The target is a bacterial polymerase nucleotidyl transferase domain-containing protein.

Target sequence: MNRADLRRDDPVLEELVRRLRAAYQPERVYLFGSRARGESGPDSDYDLLLVVPDDAPPERRRAKLAYRALRGTGVAADVLVWTRSAFDERLSVVASLPATVAREGALVAP

Starting binder sequence: MTLEEVIKKQGIEKKEKEIIEFISKVIEHFEKERLSKRTFFNYLVKLHKKFDDLEFPQLGALEDFLFEKLKKYIN

Modelled complex:
């Protein structure tokens, strides 16, 4: 379920997603962790997972690019990057990281 | 299969010390306390962040080992 309301209601999240979409051109962006559960305080990290195309250039498949893309925001954000086939292949494994993000997180982009 | 056997099968012996250290700490934590599915997930996130130079099938094998070892301790 697309949660565009989360970005509309959180300007910080909107800016993080905007920067990450520009840097990675991801197919999907998930928010997970406490902010996706509605259990966050003002100091909670943003936990984000990007699903990128399998043919993305090597730099766009690594989390290191996120540090550059989010520089200057002053926001504590953790970014994971997964290729689409790797992410989708693990969706059937109930305890996997992708399955948990898809089940308990929020799709916030596209 | 033991953790050492998983490491050998996946060809990640160069990281063996770090992997054993991380996995052992997680297992010890769960053995001392029954912890939540949320805590288990948080360790999976940490695994992926710490070993971000491993391939997805290699990380998947470590995730599967950890879950099989800990599934009886997760609330």
């Amino acid at each position: 379920m697309n949660r565009a309301d989360l970005r509309r209601d959180d300007p910080v999240l909107e800016e993080l997603v905007r920067r990450l979409r520009a840097a990675y051109q991801p197919e999907r962006v998930y928010l997970f962790g406490s902010r996706a559960r509605g259990e966050s305080g003002p100091d909670s990290d943003y936990d984000l997972l990007l699903v990128v195309p399998d043919d993305a250039p090597p730099e766009r498949r690594r989390a290191k690019l996120a540090y550059r893309a989010l520089r200057g925001t002053g926001v504590a954000a953790d970014v994971l990057v997964w290729t689409r086939s790797a992410f989708d292949e693990r969706l059937s494994v109930v305890a996997s990281l992708p399955a948990t993000v898809a089940r308990e997180g929020a799709l916030v982009a596209p | 299969m033991t953790l050492e056997e998983v490491i050998k099968k996946q060809g990640i012996e160069k990281k063996e010390k770090e992997i054993i250290e991380f996995i052992s700490k997680v297992i010890e934590h769960f053995e001392k306390e029954r912890l939540s599915k949320r805590t288990f997930f948080n360790y999976l996130v940490k695994l992926h962040k710490k070993f971000d130079d491993l391939e997805f099938p290699q990380l998947g094998a470590l995730e599967d080992f950890l879950f099989e070892k800990l599934k009886k301790y997760i609330n």

All structures and binding effects here are model predictions, so experiments could show something different.

F56N on the binder: predicted binding up against the parent, here the starting design. Position 56 sits in helix 4, where the phenylalanine rests against target W82 and A86. Asparagine keeps that packing and adds hydrogen bonds to the backbone of target V81 and T83, probably because a small amide suits the exposed edge of a strand. Elsewhere, binder H48 and K49 gain packing on target L80 and D78, respectively, and the backbone of binder G60 gains a hydrogen bond to target R90. This variant becomes the parent.

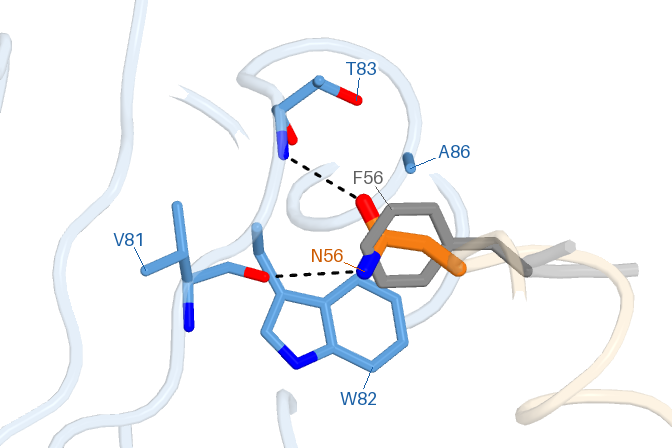
F56N beside target V81, W82, T83 and A86, with the old side chain gray, the new one orange and the target's residues blue. Each close-up shows one of several predicted models, with close polar atoms joined by dashes; the text goes by what most predictions agree on, which may be fewer bonds.

The binder bearing D64P is predicted to engage the target far less tightly than the parent does. D64, in helix 4, forms a salt bridge with target R90, whereas proline only grazes target V93. The hydrogen bond from binder G60 to R90 also goes, and a new salt bridge between binder E55 and target R61 does not compensate. Proline probably costs both the charge pairing and some regularity in the helix. The edit is dropped.

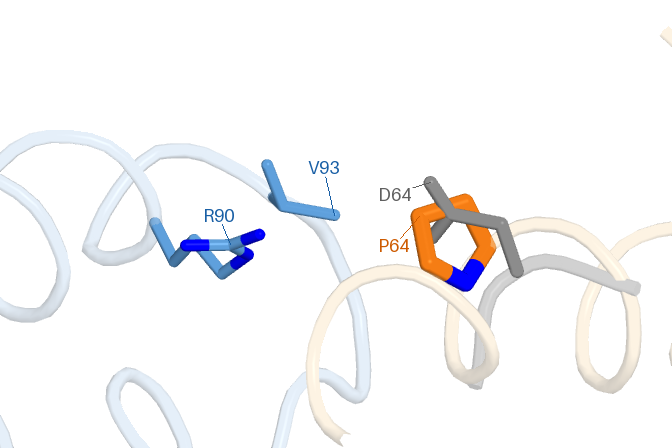
D64P with target R90 and V93.

Here R38Y is examined. Predicted binding to the target is diminished by it. Binder R38, in helix 3, lies against target R37 despite their like charges and forms a salt bridge with target E39. Tyrosine still leans on R37 but loses the bridge, which suggests that the attraction to E39 is worth more than relief from the repulsion. The parent keeps R38.

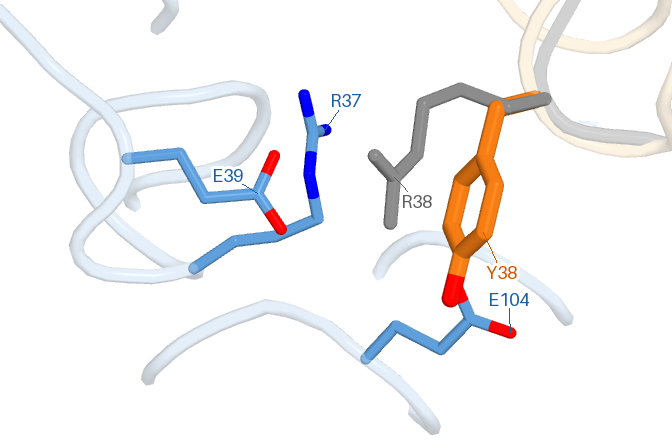
R38Y with target R37, E39 and E104.

In the variant with N56L and D64W, the binder's modelled hold on the target is much weaker. The complex has no reliable predicted arrangement, so the new contacts are unknown. Chemically, leucine cannot supply the side-chain hydrogen bonds of N56 to target V81 and T83, and tryptophan cannot replace the salt bridge from D64 to target R90. Either helix 4 edit could be responsible, and neither is kept.

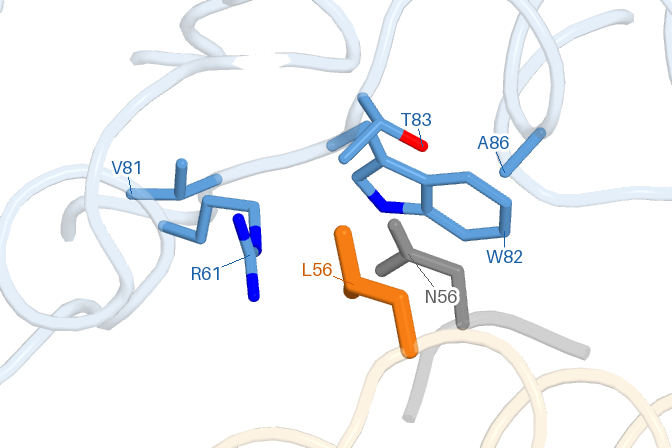
N56L with target R61, V81, W82, T83 and A86.

G60W on the binder: predicted binding sharply down against the parent. G60, in helix 4, hydrogen-bonds to target R90 through its backbone. Tryptophan instead spreads over target W82, A86, E89 and R90, while binder N56 loses its hydrogen bonds to the target strand and binder L44 loses contact with target L97. The large ring seems to prop apart surfaces that glycine lets approach closely. The parent keeps G60.

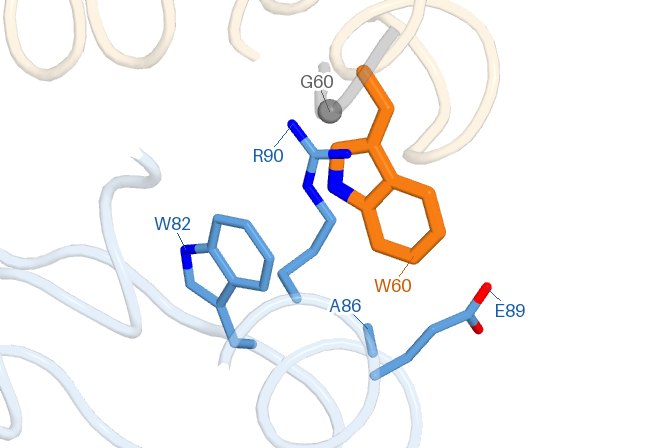
G60W with target W82, A86, E89 and R90.

The binder bearing D52M and N56D is predicted to engage the target far less tightly than the parent does. Loop residue D52 has no consistent target contact in the parent, while N56 bonds to the backbone of target V81 and T83. The variant cannot be placed on the target with confidence. Aspartate lacks the hydrogen-bond donor of asparagine and would bring a negative charge near backbone carbonyls, a plausible cost, though D52M may contribute too. Both edits are dropped.

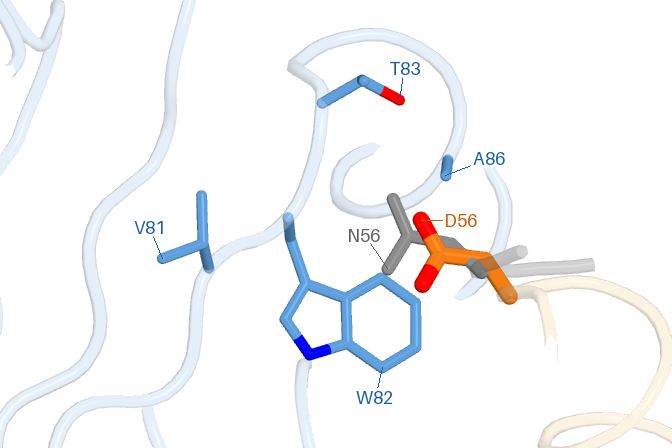
N56D with target V81, W82, T83 and A86.

Here D64N is examined. Computed binding to the target is diminished by it. The salt bridge to target R90 becomes a neutral hydrogen bond, with no other change in contacts. Since asparagine is nearly the same size and shape as aspartate, the result points to the negative charge itself as useful here. The parent keeps D64.

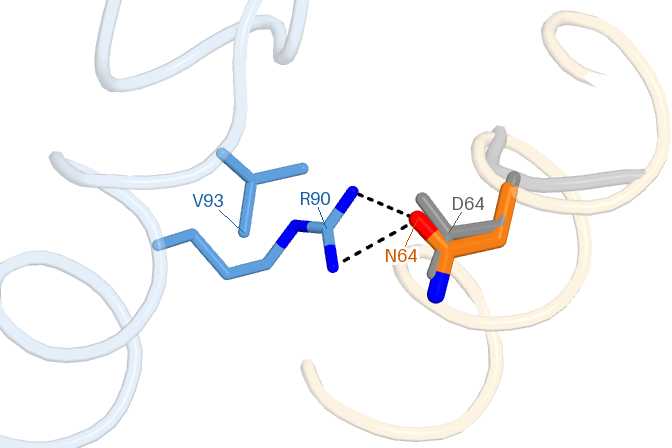
D64N with target R90 and V93.

In the variant with R38S and K49W, the binder's predicted hold on the target is much weaker. Both edits remove salt bridges from helix 3. Serine gives up the pairing with target E39 and finds no lasting contact, while tryptophan trades the charge pairing with target D78 for packing across target Y67, D78, V79 and L80. Binder N56 also gains a hydrogen bond to target T83. The added contacts apparently cannot replace the charges, although each edit's share is unknown. Neither is kept.

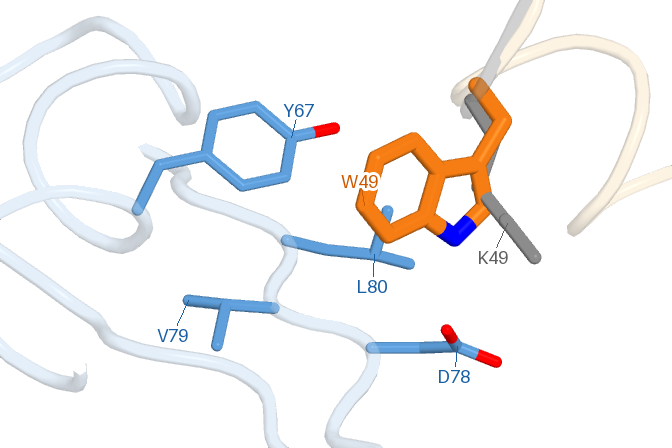
K49W with target Y67, D78, V79 and L80.

R38Y and F40L on the binder: predicted binding far down against the parent. In helix 3, the tyrosine gives up the arginine's contacts with target R37 and E39 and only brushes target E104, and the leucine loses the faint touch of F40 on target A95. Binder E63 also loses a hydrogen bond to the backbone of target L97. The drop exceeds that of R38Y alone, so F40L seems to add to the cost, perhaps by changing how the helix is supported. Both edits are dropped.

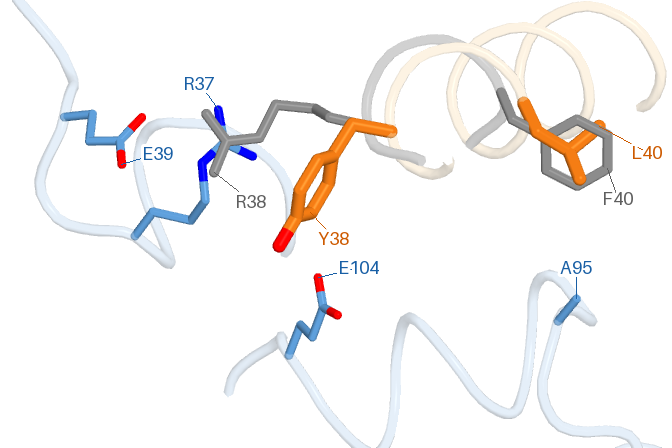
R38Y and F40L with target R37, E39, A95 and E104.

The binder bearing L44K is expected to engage the target less tightly than the parent does. L44, in helix 3, makes a nonpolar contact with target L97. Lysine exchanges it for a hydrogen bond to the backbone of target A95. That bond probably does not repay the lost packing and the cost of placing a charge beside a hydrophobic patch. The parent keeps L44.

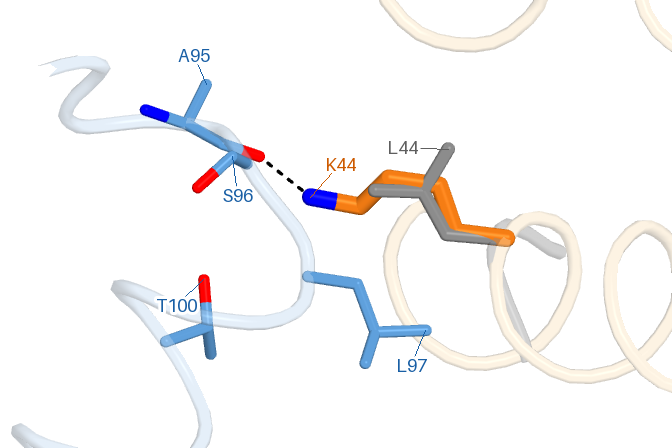
L44K with target A95, S96, L97 and T100.

Here G60Q is examined. Predicted binding to the target is greatly diminished by it. Glutamine lies against target W82 and R90 and hydrogen-bonds to the backbone of target A86. However, the glycine's backbone bond to R90 disappears, as does the bond from binder E63 to target L97. With a flexible polar side chain faring poorly as well as an aromatic one, lack of room is the likely explanation. The edit is dropped.

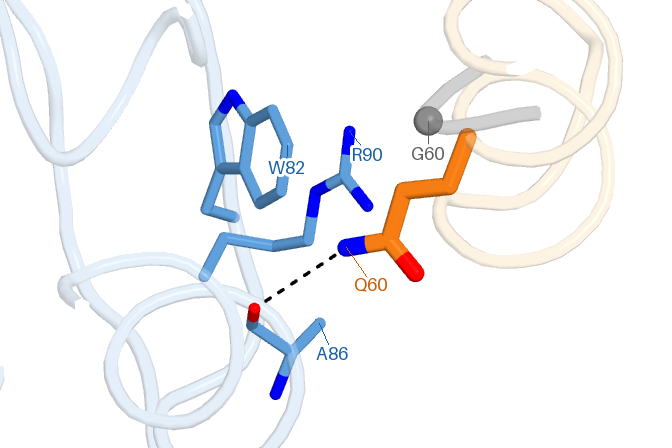
G60Q with target W82, A86 and R90.

In the L70V variant, the binder's predicted hold on the target is stronger. Neither leucine nor valine at this helix 4 position makes a persistent contact with the target, so the contacts do not explain the gain. An effect on the binder's own packing is possible. The variant becomes the parent, which now carries F56N and L70V.

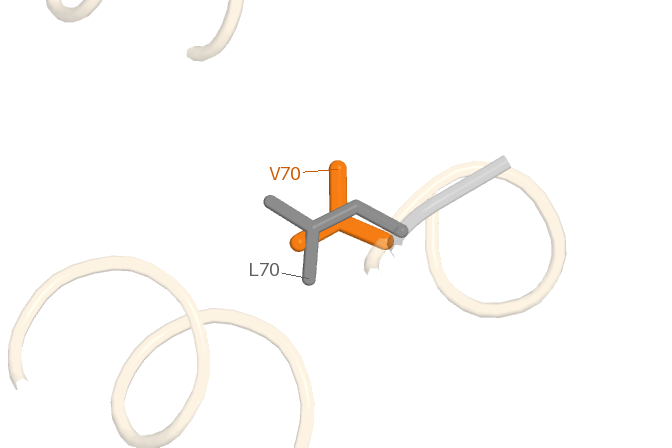
L70V, with no target residue close enough to be drawn.

D53H and D64Y on the binder: computed binding sharply down against the parent. The loop loses the backbone hydrogen bond from position 53 to target R62, and the tyrosine finds no stable partner. Target R90 loses its salt bridges to both binder D64 and binder E63. New contacts from binder F40 to target A95 and from binder H48 to target W82 do not offset this. The loss around R90 fits the other position 64 variants, but D53H may matter too. Neither edit is kept.

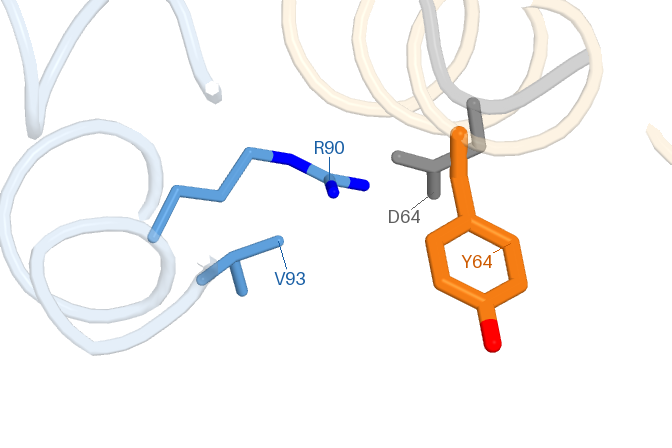
D64Y with target R90 and V93.

The binder bearing N56Y is predicted to engage the target far less tightly than the parent does. Tyrosine still touches target W82 and A86 and bonds to the backbone of V81, but the bond to T83 is gone. So are the salt bridge from binder E55 to target R62 and the hydrogen bond from binder E63 to target L97. The ring probably needs more room than asparagine and unsettles its neighbours. The parent keeps N56.

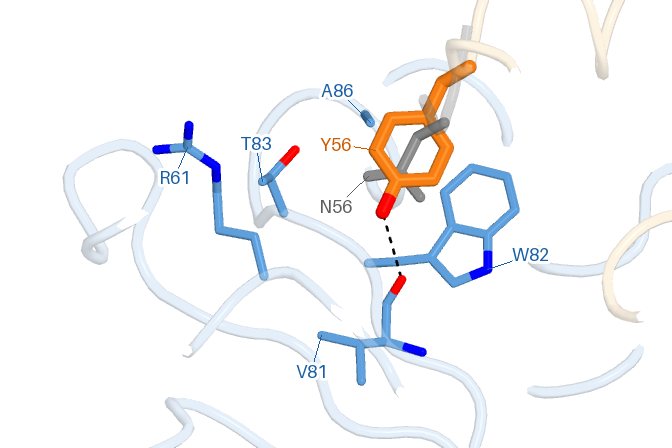
N56Y with target R61, V81, W82, T83 and A86.

Here K37R is examined. Predicted binding to the target is essentially unaffected by it. Binder K37, in helix 3, has no regular target contact, and arginine only skims target V94 and A95. A swap that preserves charge at the rim of the interface appears to change little. The parent keeps K37.

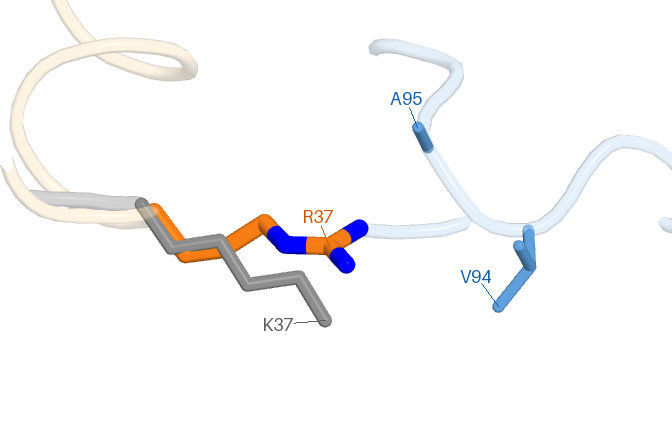
Binder K37R with target V94 and A95.

In the variant with L54I and D64M, the binder's modelled hold on the target is much weaker. Isoleucine loses the light contact of loop residue L54 with target R62, and methionine settles against target V93 in place of the salt bridge to target R90. R62 now pairs with binder D52 instead of E55, and binder H48 comes away from target L80. The missing charge at position 64 is again a likely factor, though the loop edit cannot be separated from it. Both edits are dropped.

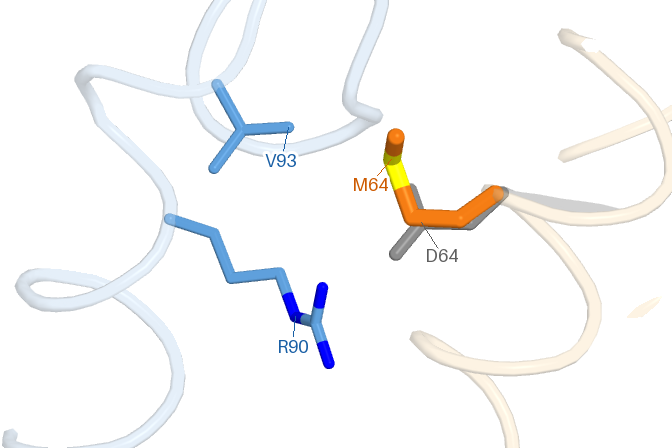
D64M with target R90 and V93.

F41Y on the binder: predicted binding down against the parent. F41, in helix 3, nestles among target F32, L97, T100 and V101. Tyrosine keeps only T100 of these, touching target A95 and hydrogen-bonding to target R103 instead. Binder R38 also switches its salt bridge from target E39 to E104. The added hydroxyl seems to draw the ring out of a largely hydrophobic patch toward a polar partner. The parent keeps F41.

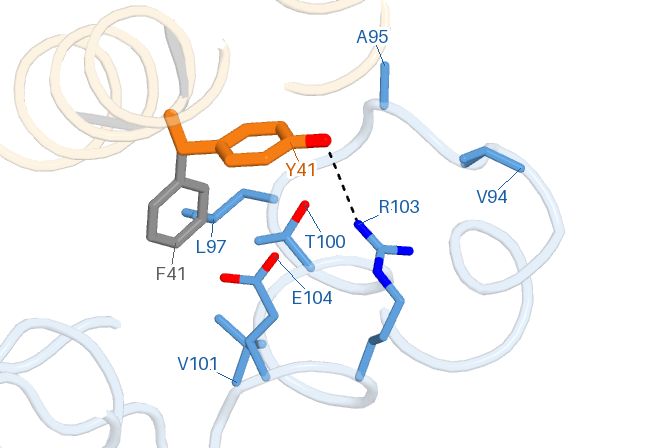
F41Y with target residues including A95, L97, T100, V101 and R103.

The binder bearing H48Q and F67H is predicted to engage the target more tightly than the parent does. In helix 3, H48 rests on target L80, W82 and L97. Glutamine gives up L97, keeps the others and adds hydrogen bonds to W82 and the backbone of target V81. In helix 4, H67 lies on target A95 as F67 does in the parent. Binder V45 and L59 gain packing on target L80 and W82, respectively. The new bonds to the strand are a plausible source of the gain, but neither edit is tested alone. Both are carried into the new parent.

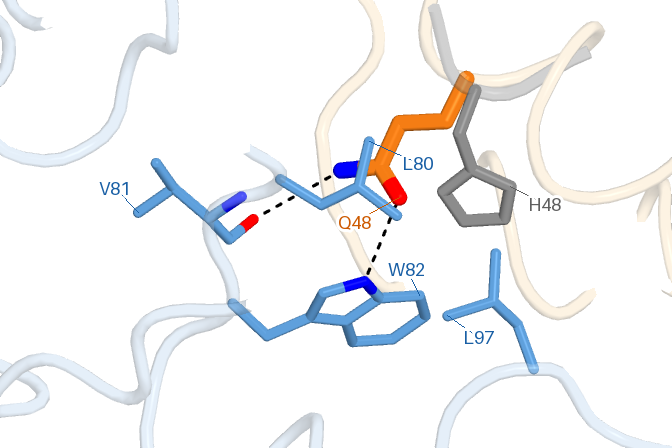
H48Q with target L80, V81, W82 and L97.

Here R38K is examined. Computed binding to the target is about the same with it. Lysine keeps the salt bridge to target E39 and remains near the positive charge of target R37, though it no longer packs against that residue. Together with R38Y, this suggests that a positive charge matters more here than the packing. The parent keeps R38.

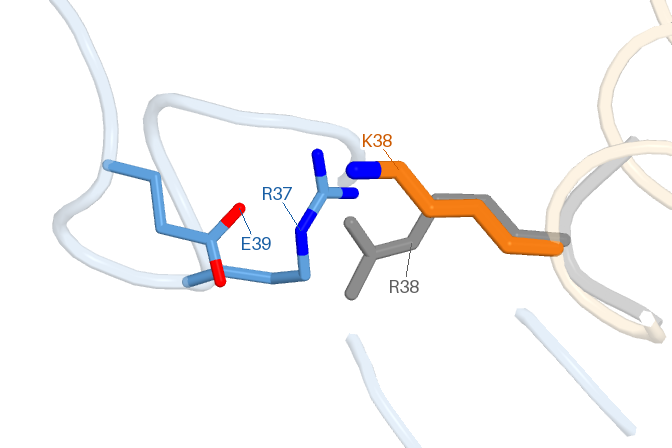
R38K with target R37 and E39.

The best design overall carries F56N, L70V, H48Q and F67H. Its predicted binding is far better than that of the starting design, and its interface is modelled with confidence.

Final binder sequence: MTLEEVIKKQGIEKKEKEIIEFISKVIEHFEKERLSKRTFFNYLVKLQKKFDDLENPQLGALEDFLHEKVKKYIN

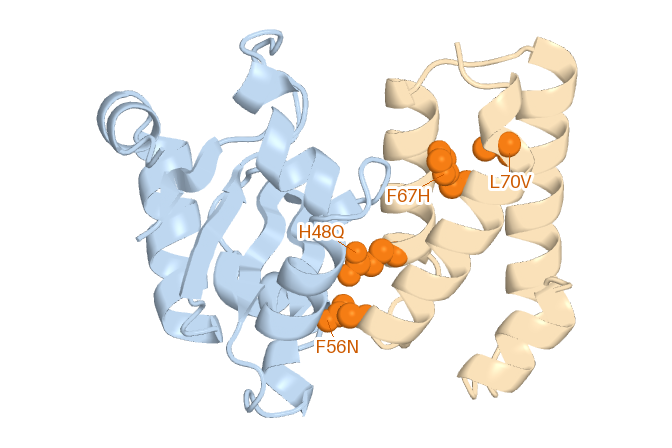
The whole final complex, with the target pale blue, the binder pale orange and the side chains that differ from the start as orange spheres.

The predictions favor a binder whose helices 3 and 4 fit closely against the target strand from L80 to T83. Neutral amides suit this stretch: binder N56 and Q48 pack against target W82 while hydrogen-bonding to the strand's backbone. The evidence is firmest for asparagine at 56, which outperforms both phenylalanine and tyrosine, whereas Q48 is supported only together with H67. Glycine is favored at binder position 60, probably because it leaves room for this close approach. Next to the strand, the target patch of F32, L97, T100 and V101 is best met by nonpolar side chains, with phenylalanine at binder 41, leucine at 44 and the untested V45 alongside.

Around this core, the predictions favor complementary charges. Binder D64 and E63 face target R90, arginine or lysine at binder 38 faces target E39, and binder K49 faces target D78, while the binder loop from D52 to E55 holds target R62. Single edits support the charges at 38 and 64, and the rest are inferred mainly from the modelled contacts. Binder position 37 accepts lysine or arginine, and valine is preferred to leucine at 70 for reasons the contacts do not show.

The changes to avoid, on these predictions, are added bulk at binder positions 56 and 60, a hydroxyl on the ring at 41, lysine at 44, and loss of charge at 38 or 64, especially to proline at 64. New contacts are a poor guide on their own, since several variants gain them while displacing established hydrogen bonds or salt bridges and are predicted to bind less well.